# Building a minibinder against a Bacillaceae amidase

The target is N-acetylmuramoyl-L-alanine amidase from Bacillaceae, shown here as what may be one domain of the protein. Enzymes of this class cut the link between sugar chains and peptides in the bacterial cell wall.

Target sequence: MTKIFIDPGHGGTDPGAVGNGMQEKNLTLQISSRIRDILLNEYEGISVLMSRTGDQTTSLSQRTDAANNWGADFYLSIHVNAGGGTGYEDYIYPGLGAPTTTYQNLIHEEVLKQVDYRDRGKKQANLHVLRESNMPAVLTENGFIDNTSDAEKLKQSSFIEQIARGHINGLVRSFGLVRKNPAGPLYRVQIGAFTVGSNADQLAAQAEEKGFDAYISYRDGYYKVQIGAFATRENADQLAGQAIEAGFEAIVIQE

The binder is an 88-residue minibinder, and this is its starting sequence.

Starting design: SAENYKIVFPEKDGSEYVDVESEVDGSKYRILIYWLGENAFAVDLFKKHRGHWREVLPPVYNLPKKFAKAYIEELIEMVLNGEIKDNL

Structure prediction before any mutation:
Amino acid sequence: MTKIFIDPGHGGTDPGAVGNGMQEKNLTLQISSRIRDILLNEYEGISVLMSRTGDQTTSLSQRTDAANNWGADFYLSIHVNAGGGTGYEDYIYPGLGAPTTTYQNLIHEEVLKQVDYRDRGKKQANLHVLRESNMPAVLTENGFIDNTSDAEKLKQSSFIEQIARGHINGLVRSFGLVRKNPAGPLYRVQIGAFTVGSNADQLAAQAEEKGFDAYISYRDGYYKVQIGAFATRENADQLAGQAIEAGFEAIVIQE
Amino acid sequence: SAENYKIVFPEKDGSEYVDVESEVDGSKYRILIYWLGENAFAVDLFKKHRGHWREVLPPVYNLPKKFAKAYIEELIEMVLNGEIKDNL
Repeated sequence: MTKIFIDPGHGGTDPGAVGNGMQEKNLTLQISSRIRDILLNEYEGISVLMSRTGDQTTSLSQRTDAANNWGADFYLSIHVNAGGGTGYEDYIYPGLGAPTTTYQNLIHEEVLKQVDYRDRGKKQANLHVLRESNMPAVLTENGFIDNTSDAEKLKQSSFIEQIARGHINGLVRSFGLVRKNPAGPLYRVQIGAFTVGSNADQLAAQAEEKGFDAYISYRDGYYKVQIGAFATRENADQLAGQAIEAGFEAIVIQE
Repeated sequence: SAENYKIVFPEKDGSEYVDVESEVDGSKYRILIYWLGENAFAVDLFKKHRGHWREVLPPVYNLPKKFAKAYIEELIEMVLNGEIKDNL
């Protein structure tokens, strides 16, 4: 069980940085909540505790004490920057080596793959949550609230999702996380599913008579009859349409 | 020997396959090769069972061509030698 502590910066009476009609405390909570929800919904063997789940005043000592008393394996502090710059940066406590440097490297790489931000580099700073946490810790600064271009991105929920996904991908590589129900990269055209294998064989024979290739896989208690698979939904939909015109029921599933 | 089999990779969205017959018991297998993108493939193995293709190993996804080729050659050798274990 990998224990991830997520610390949305500021909150309550502390708005954090303010700019372009936004407050940092709301952005940090939004990003952190998406990270938590994705981790819990999509990955196995993960437990998440957050320093706050709402708009609450939480001191720096309360944040680190919560993570330390819980025995977190990793501390992730989520922030948004200010002061006239642009782009993404992250911090660890000065003078550390592996594993903390490895985790910073992976998170840094994966976030910048997801977001169109200037790379401001991997940095070190004597910050309370990095110093007083008893496990590897990384603090991320996810754009500048006072930069018009960064702020426009931060207003979009799709961009918040990209930030969260970058952090997730970094954590996946850092801790070897395994997806709960991995969607395959293929869109498969399915014409039937049966609990009895001979019924699937019969449908496969009917599909072959009409000129389709037919393949039978047994999953989740069903013999699934499939006639093709594609990297794009559009091509799978086209084959499904052909099957429907030939008299079959057809659906497109991602496996 | 796997060298006697022509492996053709799909160059766009779609699939190619290689049919192999076991030299031990004559069982027929089909190796499906799916295009996933530039230098990315999926490989899926079926055995002909009672006249129909039944999947016998989980698909392997996101293989670069070099590794997909090596994996397909390994599957061909296993099929030829009767080494595929299935629960059909």

All structures and outcomes below come from computation; none has been measured in a laboratory.

How does the starting design sit? Its strands lie against a mixed surface. In the middle is the target's Y215, touched by binder residues R30, L32, F46 and W53. To one side, binder H52 and R54 meet a helix carrying the target's D201, A204 and A205. To the other, L36 and Y61 reach the target's P185 and L186. At the edge, binder loop residue D13 hydrogen-bonds to the target's T232 and N235 and to the backbone of A231 and T232. Two pairs of backbone hydrogen bonds, from binder W53 and E55 to the target's I216, tie the strands together.

Each variant below changes two residues of the parent, the best design so far.

## 1. L to Q at position 36, R to Y at position 54

Problem: On strand 2, L36 packs against the target's P185 and L186. On strand 4, R54 forms a salt bridge with D201 and lies on I216. What happens if the first becomes polar and the second trades its charge for an aromatic ring?

Solution: The pair is predicted to improve binding, and this variant becomes the parent. Q36 keeps L186 but loses P185. Y54 hydrogen-bonds to D201 and covers both I216 and Y223, while binder R50 picks up a salt bridge with D201. A likely reason is that tyrosine offers this patch both a ring and a polar group, though the two substitutions are not separated here.

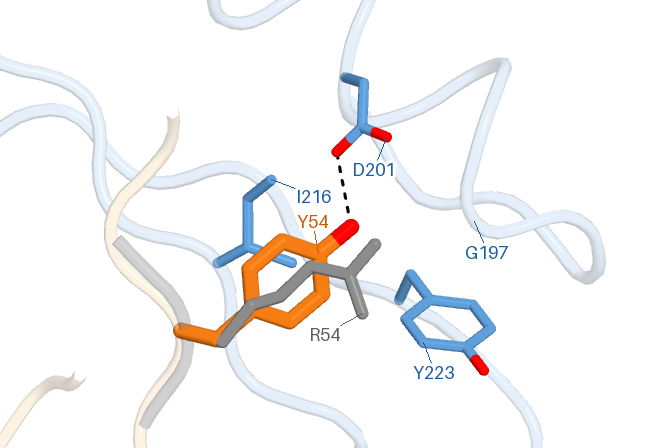
Close-up of R to Y at position 54, old side chain gray and new one orange, with target residues G197, D201, I216 and Y223 in blue. In every panel, a dashed line is a polar contact in that particular model; a bond that most other predictions lack is treated as absent in the text.

## 2. D to P at position 13, Y to Q at position 61

Problem: Loop residue D13 holds the A231, T232 and N235 corner of the target and also touches F230. Y61, in another loop, packs on G184 and L186, and hydrogen-bonds to R188 and to the backbone of E255. Can proline and glutamine stand in for them?

Solution: The variant is predicted to bind far worse, and the parent stays. The model no longer settles on a reliable placement for the binder, so no new contacts can be read. Proline has no polar side chain to replace the aspartate's hydrogen bonds, and glutamine has no ring; either loss could contribute.

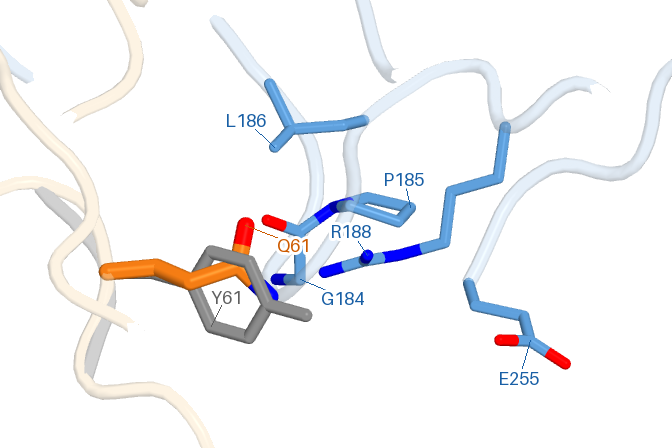
Close-up of Y to Q at position 61, with target residues G184, P185, L186, R188 and E255.

## 3. H to R at position 52, N to G at position 62

Problem: H52 on strand 4 sits on the target's D201, A204 and A205, with hydrogen bonds to the backbone of D201 and to E208. N62, in a loop, only grazes the target's E42. Does a full positive charge at 52 help, with a bare glycine at 62?

Solution: The predicted binding is essentially unchanged, so the parent is kept. R52 forms a salt bridge with E208 and adds contact with I216, but gives up the hydrogen bond to the backbone of D201. The binder also shifts, and Q36 leaves L186. Gains and losses may simply offset each other.

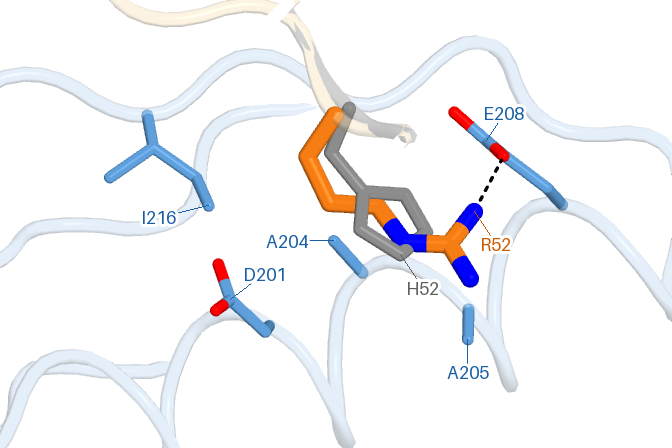
Close-up of H to R at position 52, with target residues D201, A204, A205, E208 and I216.

## 4. D to Q at position 13, F to E at position 46

Problem: D13 again faces the A231, T232 and N235 corner, and F46 on strand 3 packs on the target's Y215. What if the aspartate becomes a longer, neutral amide and the phenylalanine an acid?

Solution: This is expected to hurt binding badly, and the parent is unchanged. Once more the model finds no dependable arrangement of the two proteins. Glutamine lacks aspartate's charge, and glutamate puts a charge where a ring had rested on a ring; the result cannot be pinned on either one.

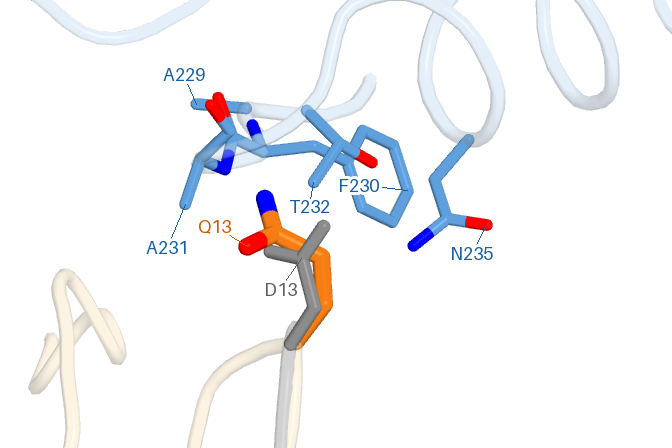
Close-up of D to Q at position 13, with target residues A229, F230, A231, T232 and N235.

## 5. L to F at position 32, E to M at position 38

Problem: L32 on strand 2 packs on the target's Y215, while E38, in a loop, has no steady contact with the target. Would an aromatic ring at 32 be a better partner for Y215?

Solution: The modelled interaction gets weaker, and the parent carries on. F32 still packs on Y215 and M38 still touches nothing, but binder R30 loses its packing on Y215 and H52 its hydrogen bond to E208. Y61 gains P185. The larger ring may crowd its neighbours around Y215.

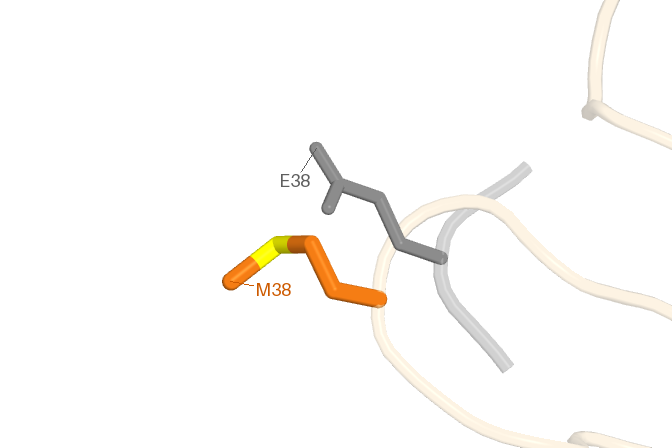
Close-up of E to M at position 38, where no target residue is close enough to be drawn.

## 6. R to A at position 30, H to Y at position 52

Problem: R30 on strand 2 both hydrogen-bonds to and packs on the target's Y215. H52 has its place on D201, A204 and A205, plus hydrogen bonds to the backbone of D201 and to E208. How much do these polar contacts matter?

Solution: The variant is predicted to bind worse, and the parent remains. A30 is too short to reach the target. Y52 still covers D201, A204 and A205, but both hydrogen bonds are gone. Lost polar contacts at the two sites are the probable cause, in unknown shares.

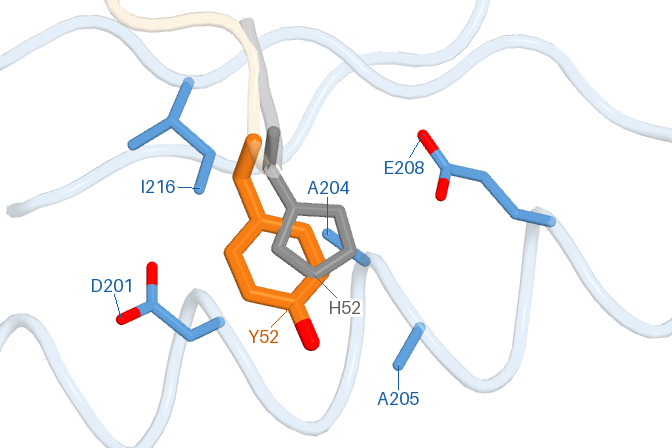
Close-up of H to Y at position 52, with target residues D201, A204, A205, E208 and I216.

## 7. D to E at position 13, Y to M at position 34

Problem: Glutamate keeps the acid of D13 and makes it longer. Y34 on strand 2 packs on the target's L186 and A229, and methionine would keep it greasy but remove the ring. Are these two gentle swaps tolerated?

Solution: They are predicted to destabilize the complex severely, so the parent holds. E13 retains all of the aspartate's contacts and adds packing on N235, so its contacts do not account for the drop. M34 loses A229. Elsewhere, binder D44 loses its salt bridge with R188, and Y61 its hydrogen bond to the backbone of E255. Losing the ring at 34 may contribute, but the pair leaves this open.

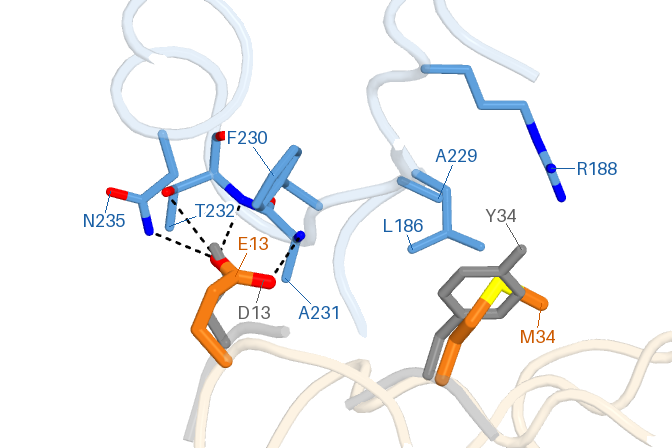
Close-up of D to E at position 13 and Y to M at position 34, with target residues L186, R188, A229, F230, A231, T232 and N235.

## 8. N to Q at position 39, F to W at position 46

Problem: N39, in a loop, has no steady target contact. F46 packs on Y215. If one ring suits Y215, does a larger one suit it better?

Solution: Apparently not in this pairing: binding is predicted to be much poorer, and the parent is retained. W46 does pack on Y215, yet binder R30 loses both its contacts with that residue and L32 loses its own. Tryptophan's bulk may push those neighbours away.

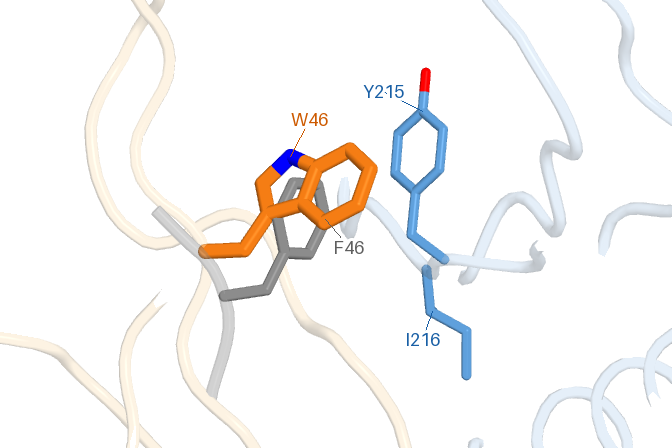
Close-up of F to W at position 46, with target residues Y215 and I216.

## 9. D to M at position 13, N to Q at position 62

Problem: Methionine at 13 exchanges an acid for a flexible, greasy chain beside the target's F230, A231, T232 and N235. N62 merely brushes E42, and glutamine would reach further. Can packing replace hydrogen bonding at 13?

Solution: The modelled interaction gets far weaker, and the parent stands. M13 touches only T232, and none of the hydrogen bonds survive. Q62 packs on A183, the binder shifts, and H52 loses E208, although P59 gains R219 and Y61 gains P182. Methionine cannot meet the polar demands of this corner, which probably matters.

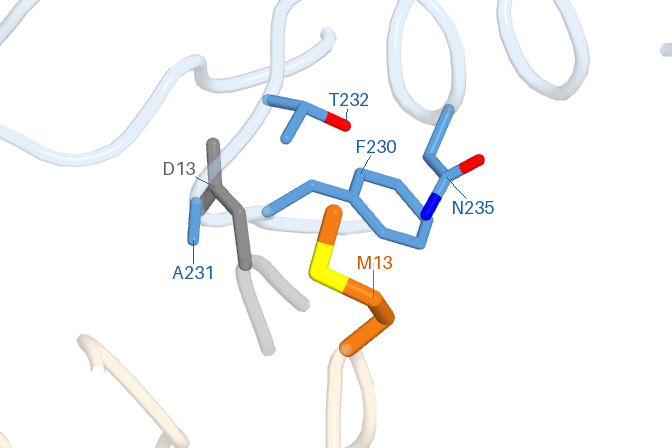
Close-up of D to M at position 13, with target residues F230, A231, T232 and N235.

## 10. Y to E at position 54, Y to F at position 61

Problem: Y54 hydrogen-bonds to the target's D201 and packs on I216 and Y223. Y61 packs on G184 and L186, and hydrogen-bonds to R188 and the backbone of E255. What if 54 becomes an acid and 61 loses only its hydroxyl?

Solution: The change is expected to hurt a great deal, and the parent is kept. E54 just skims I216 and Y223, with D201 lost. F61 still packs on L186, but its side chain has no hydrogen bonds; its backbone bonds instead to the target's N41 and K180 as the binder shifts. An acid placed near the acidic D201 is a plausible source of repulsion.

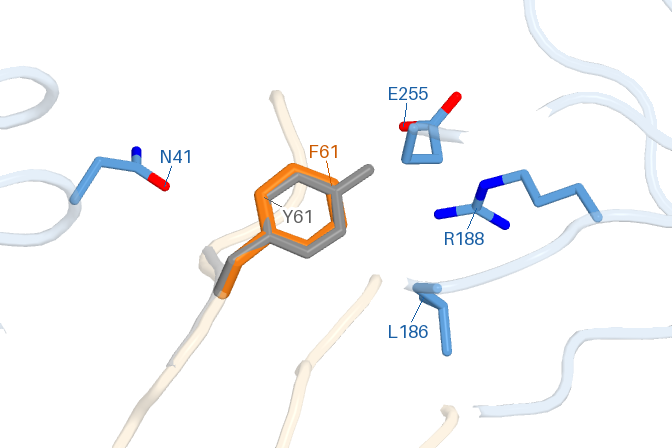
Close-up of Y to F at position 61, with target residues N41, L186, R188 and E255.

## 11. K to E at position 66, F to E at position 67

Problem: Both positions are on helix 1. K66 has no steady target contact, and F67 packs on the target's R34. What does a pair of acids do here?

Solution: The variant is predicted to bind far better, and it becomes the new parent. Curiously, neither glutamate makes a steady contact with the target, and F67's packing on R34 is gone. The contacts do not explain the gain, nor show which substitution matters.

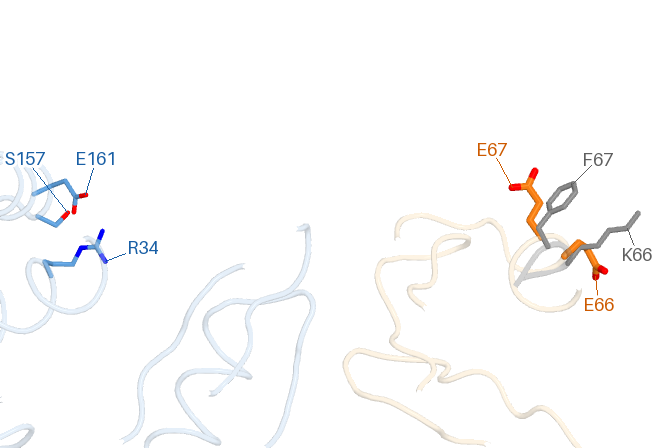
Close-up of K to E at position 66 and F to E at position 67, with target residues R34, S157 and E161.

## 12. Q to L at position 36, Y to R at position 54

Problem: In the new parent, Q36 packs on L186, and Y54 hydrogen-bonds to D201 while packing on D201, I216 and Y223. Both positions now return to their starting residues. Does the old pair still fit?

Solution: It is predicted to impair binding strongly, so the parent stays. L36 regains P185 beside L186, and R54 forms a salt bridge with D201 while still touching I216 and Y223. But binder R50 loses its salt bridge with D201, and H52 its hydrogen bond to E208. Two arginines may be competing for one acid.

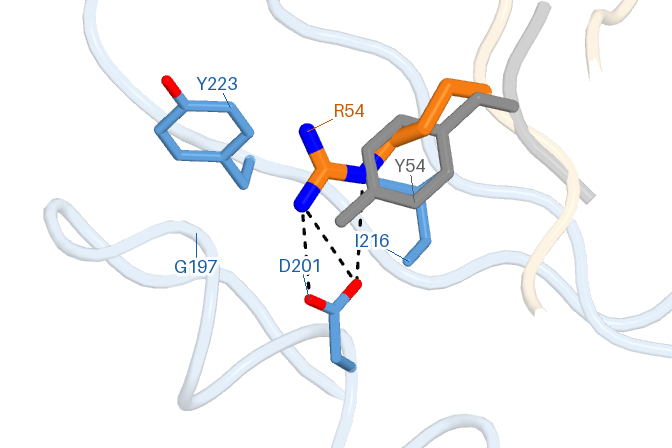
Close-up of Y to R at position 54, with target residues G197, D201, I216 and Y223.

## 13. L to N at position 32, Y to R at position 54

Problem: Arginine returns at 54, now beside a polar asparagine at 32, where leucine packs on Y215. Could a hydrogen bond to Y215 make the difference?

Solution: The complex is predicted to be less stable, and the parent is unchanged. N32 does hydrogen-bond to Y215 and still packs on it. R54 bridges to D201 but loses Y223. The binder shifts; E55 gains S217, while the D44 bridge to R188, the R50 bridge to D201 and the H52 bond to E208 all vanish. The new hydrogen bond seems too little to repay those losses.

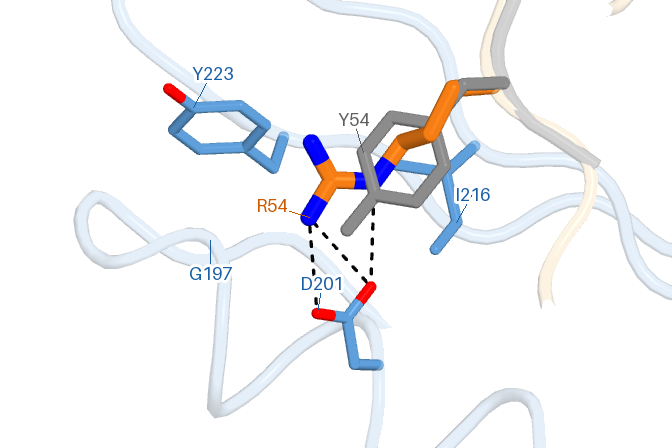
Close-up of Y to R at position 54, with target residues G197, D201, I216 and Y223.

## 14. W to M at position 53, Y to R at position 54

Problem: W53 on strand 4 packs on Y215 and pairs backbone to backbone with I216. Can methionine do its job, with arginine again at 54?

Solution: Predicted binding drops, and the parent remains. M53 keeps both listed contacts, and R54 has its D201 bridge along with I216 and Y223. Still, R50 loses D201 and H52 loses both its hydrogen bonds. Crowding of positive charge around D201 is again a reasonable suspect, though the smaller surface of methionine may add to it.

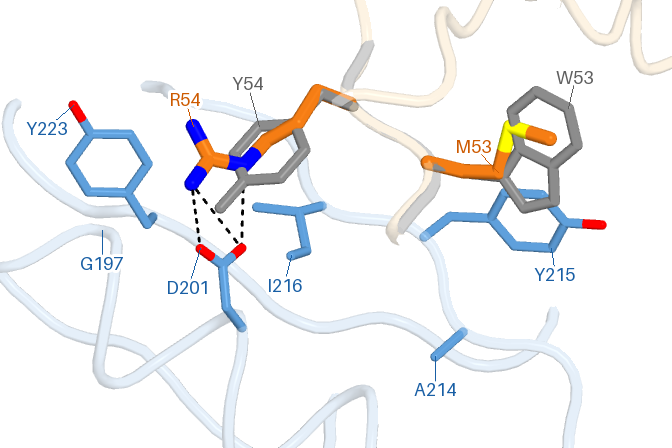
Close-up of W to M at position 53 and Y to R at position 54, with target residues G197, D201, A214, Y215, I216 and Y223.

## 15. D to S at position 13, N to H at position 62

Problem: Serine is small and polar but uncharged. Is that enough at 13, where aspartate bonds to T232, N235 and the backbone of A231 and T232? N62, which has no steady contact in this parent, becomes histidine.

Solution: The variant is predicted to bind worse, and the parent is kept. S13 holds only the hydrogen bond to N235, and H62 just grazes P182 and A183. Serine's shorter, neutral side chain probably cannot satisfy the whole corner.

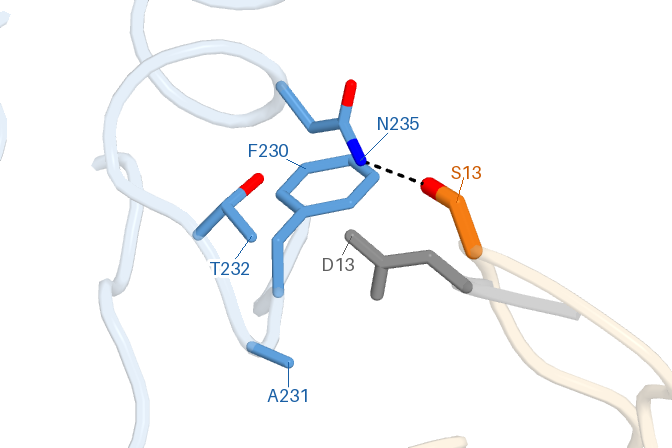
Close-up of D to S at position 13, with target residues F230, A231, T232 and N235.

## The best design

The overall best is the parent from variant 11, with Q36, Y54, E66 and E67. It is predicted to bind far better than the starting design, through a confidently modelled interface.

Final design: SAENYKIVFPEKDGSEYVDVESEVDGSKYRILIYWQGENAFAVDLFKKHRGHWYEVLPPVYNLPKEEAKAYIEELIEMVLNGEIKDNL

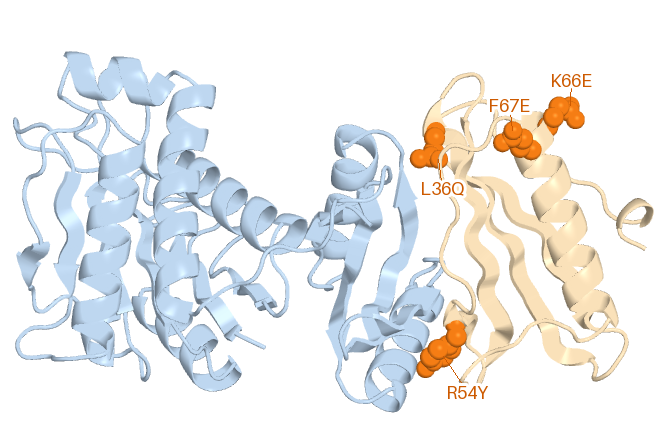
The whole final complex, target pale blue and binder pale orange, with the side chains that differ from the start shown as orange spheres.

## What this target wants from a binder

The predictions favor an aspartate at binder position 13, facing the target's A231, T232 and N235. Proline, glutamine, glutamate, methionine and serine all fared worse there, though always alongside a second substitution. Even glutamate, which kept the contacts, came in a losing pair.

Around the target's Y215, they favor a snug cluster: R30, L32, F46 and W53. Bigger rings at 32 and 46 came with lost neighbouring contacts, and a charge at 46 accompanied a collapse of the modelled pose.

Near D201, they favor tyrosine at 54, able to bond to the acid and cover I216 and Y223, with R50 supplying the positive charge. Arginine at 54 lost in three different pairs, and glutamate lost too. At 52, a side chain that also reaches E208 looks useful: histidine and arginine came out about level, while the pair with tyrosine did worse.

By L186, R188 and E255, tyrosine at 61 offers both a ring and hydrogen bonds; neither glutamine nor phenylalanine came in a successful pair. Tyrosine at 34 is the safer choice, on the evidence of one pair. Glutamine at 36 belongs to the best design, but its own effect was never isolated.

Finally, the acids at 66 and 67 came with a large predicted gain that no contact explains. They are worth keeping, and worth testing one at a time.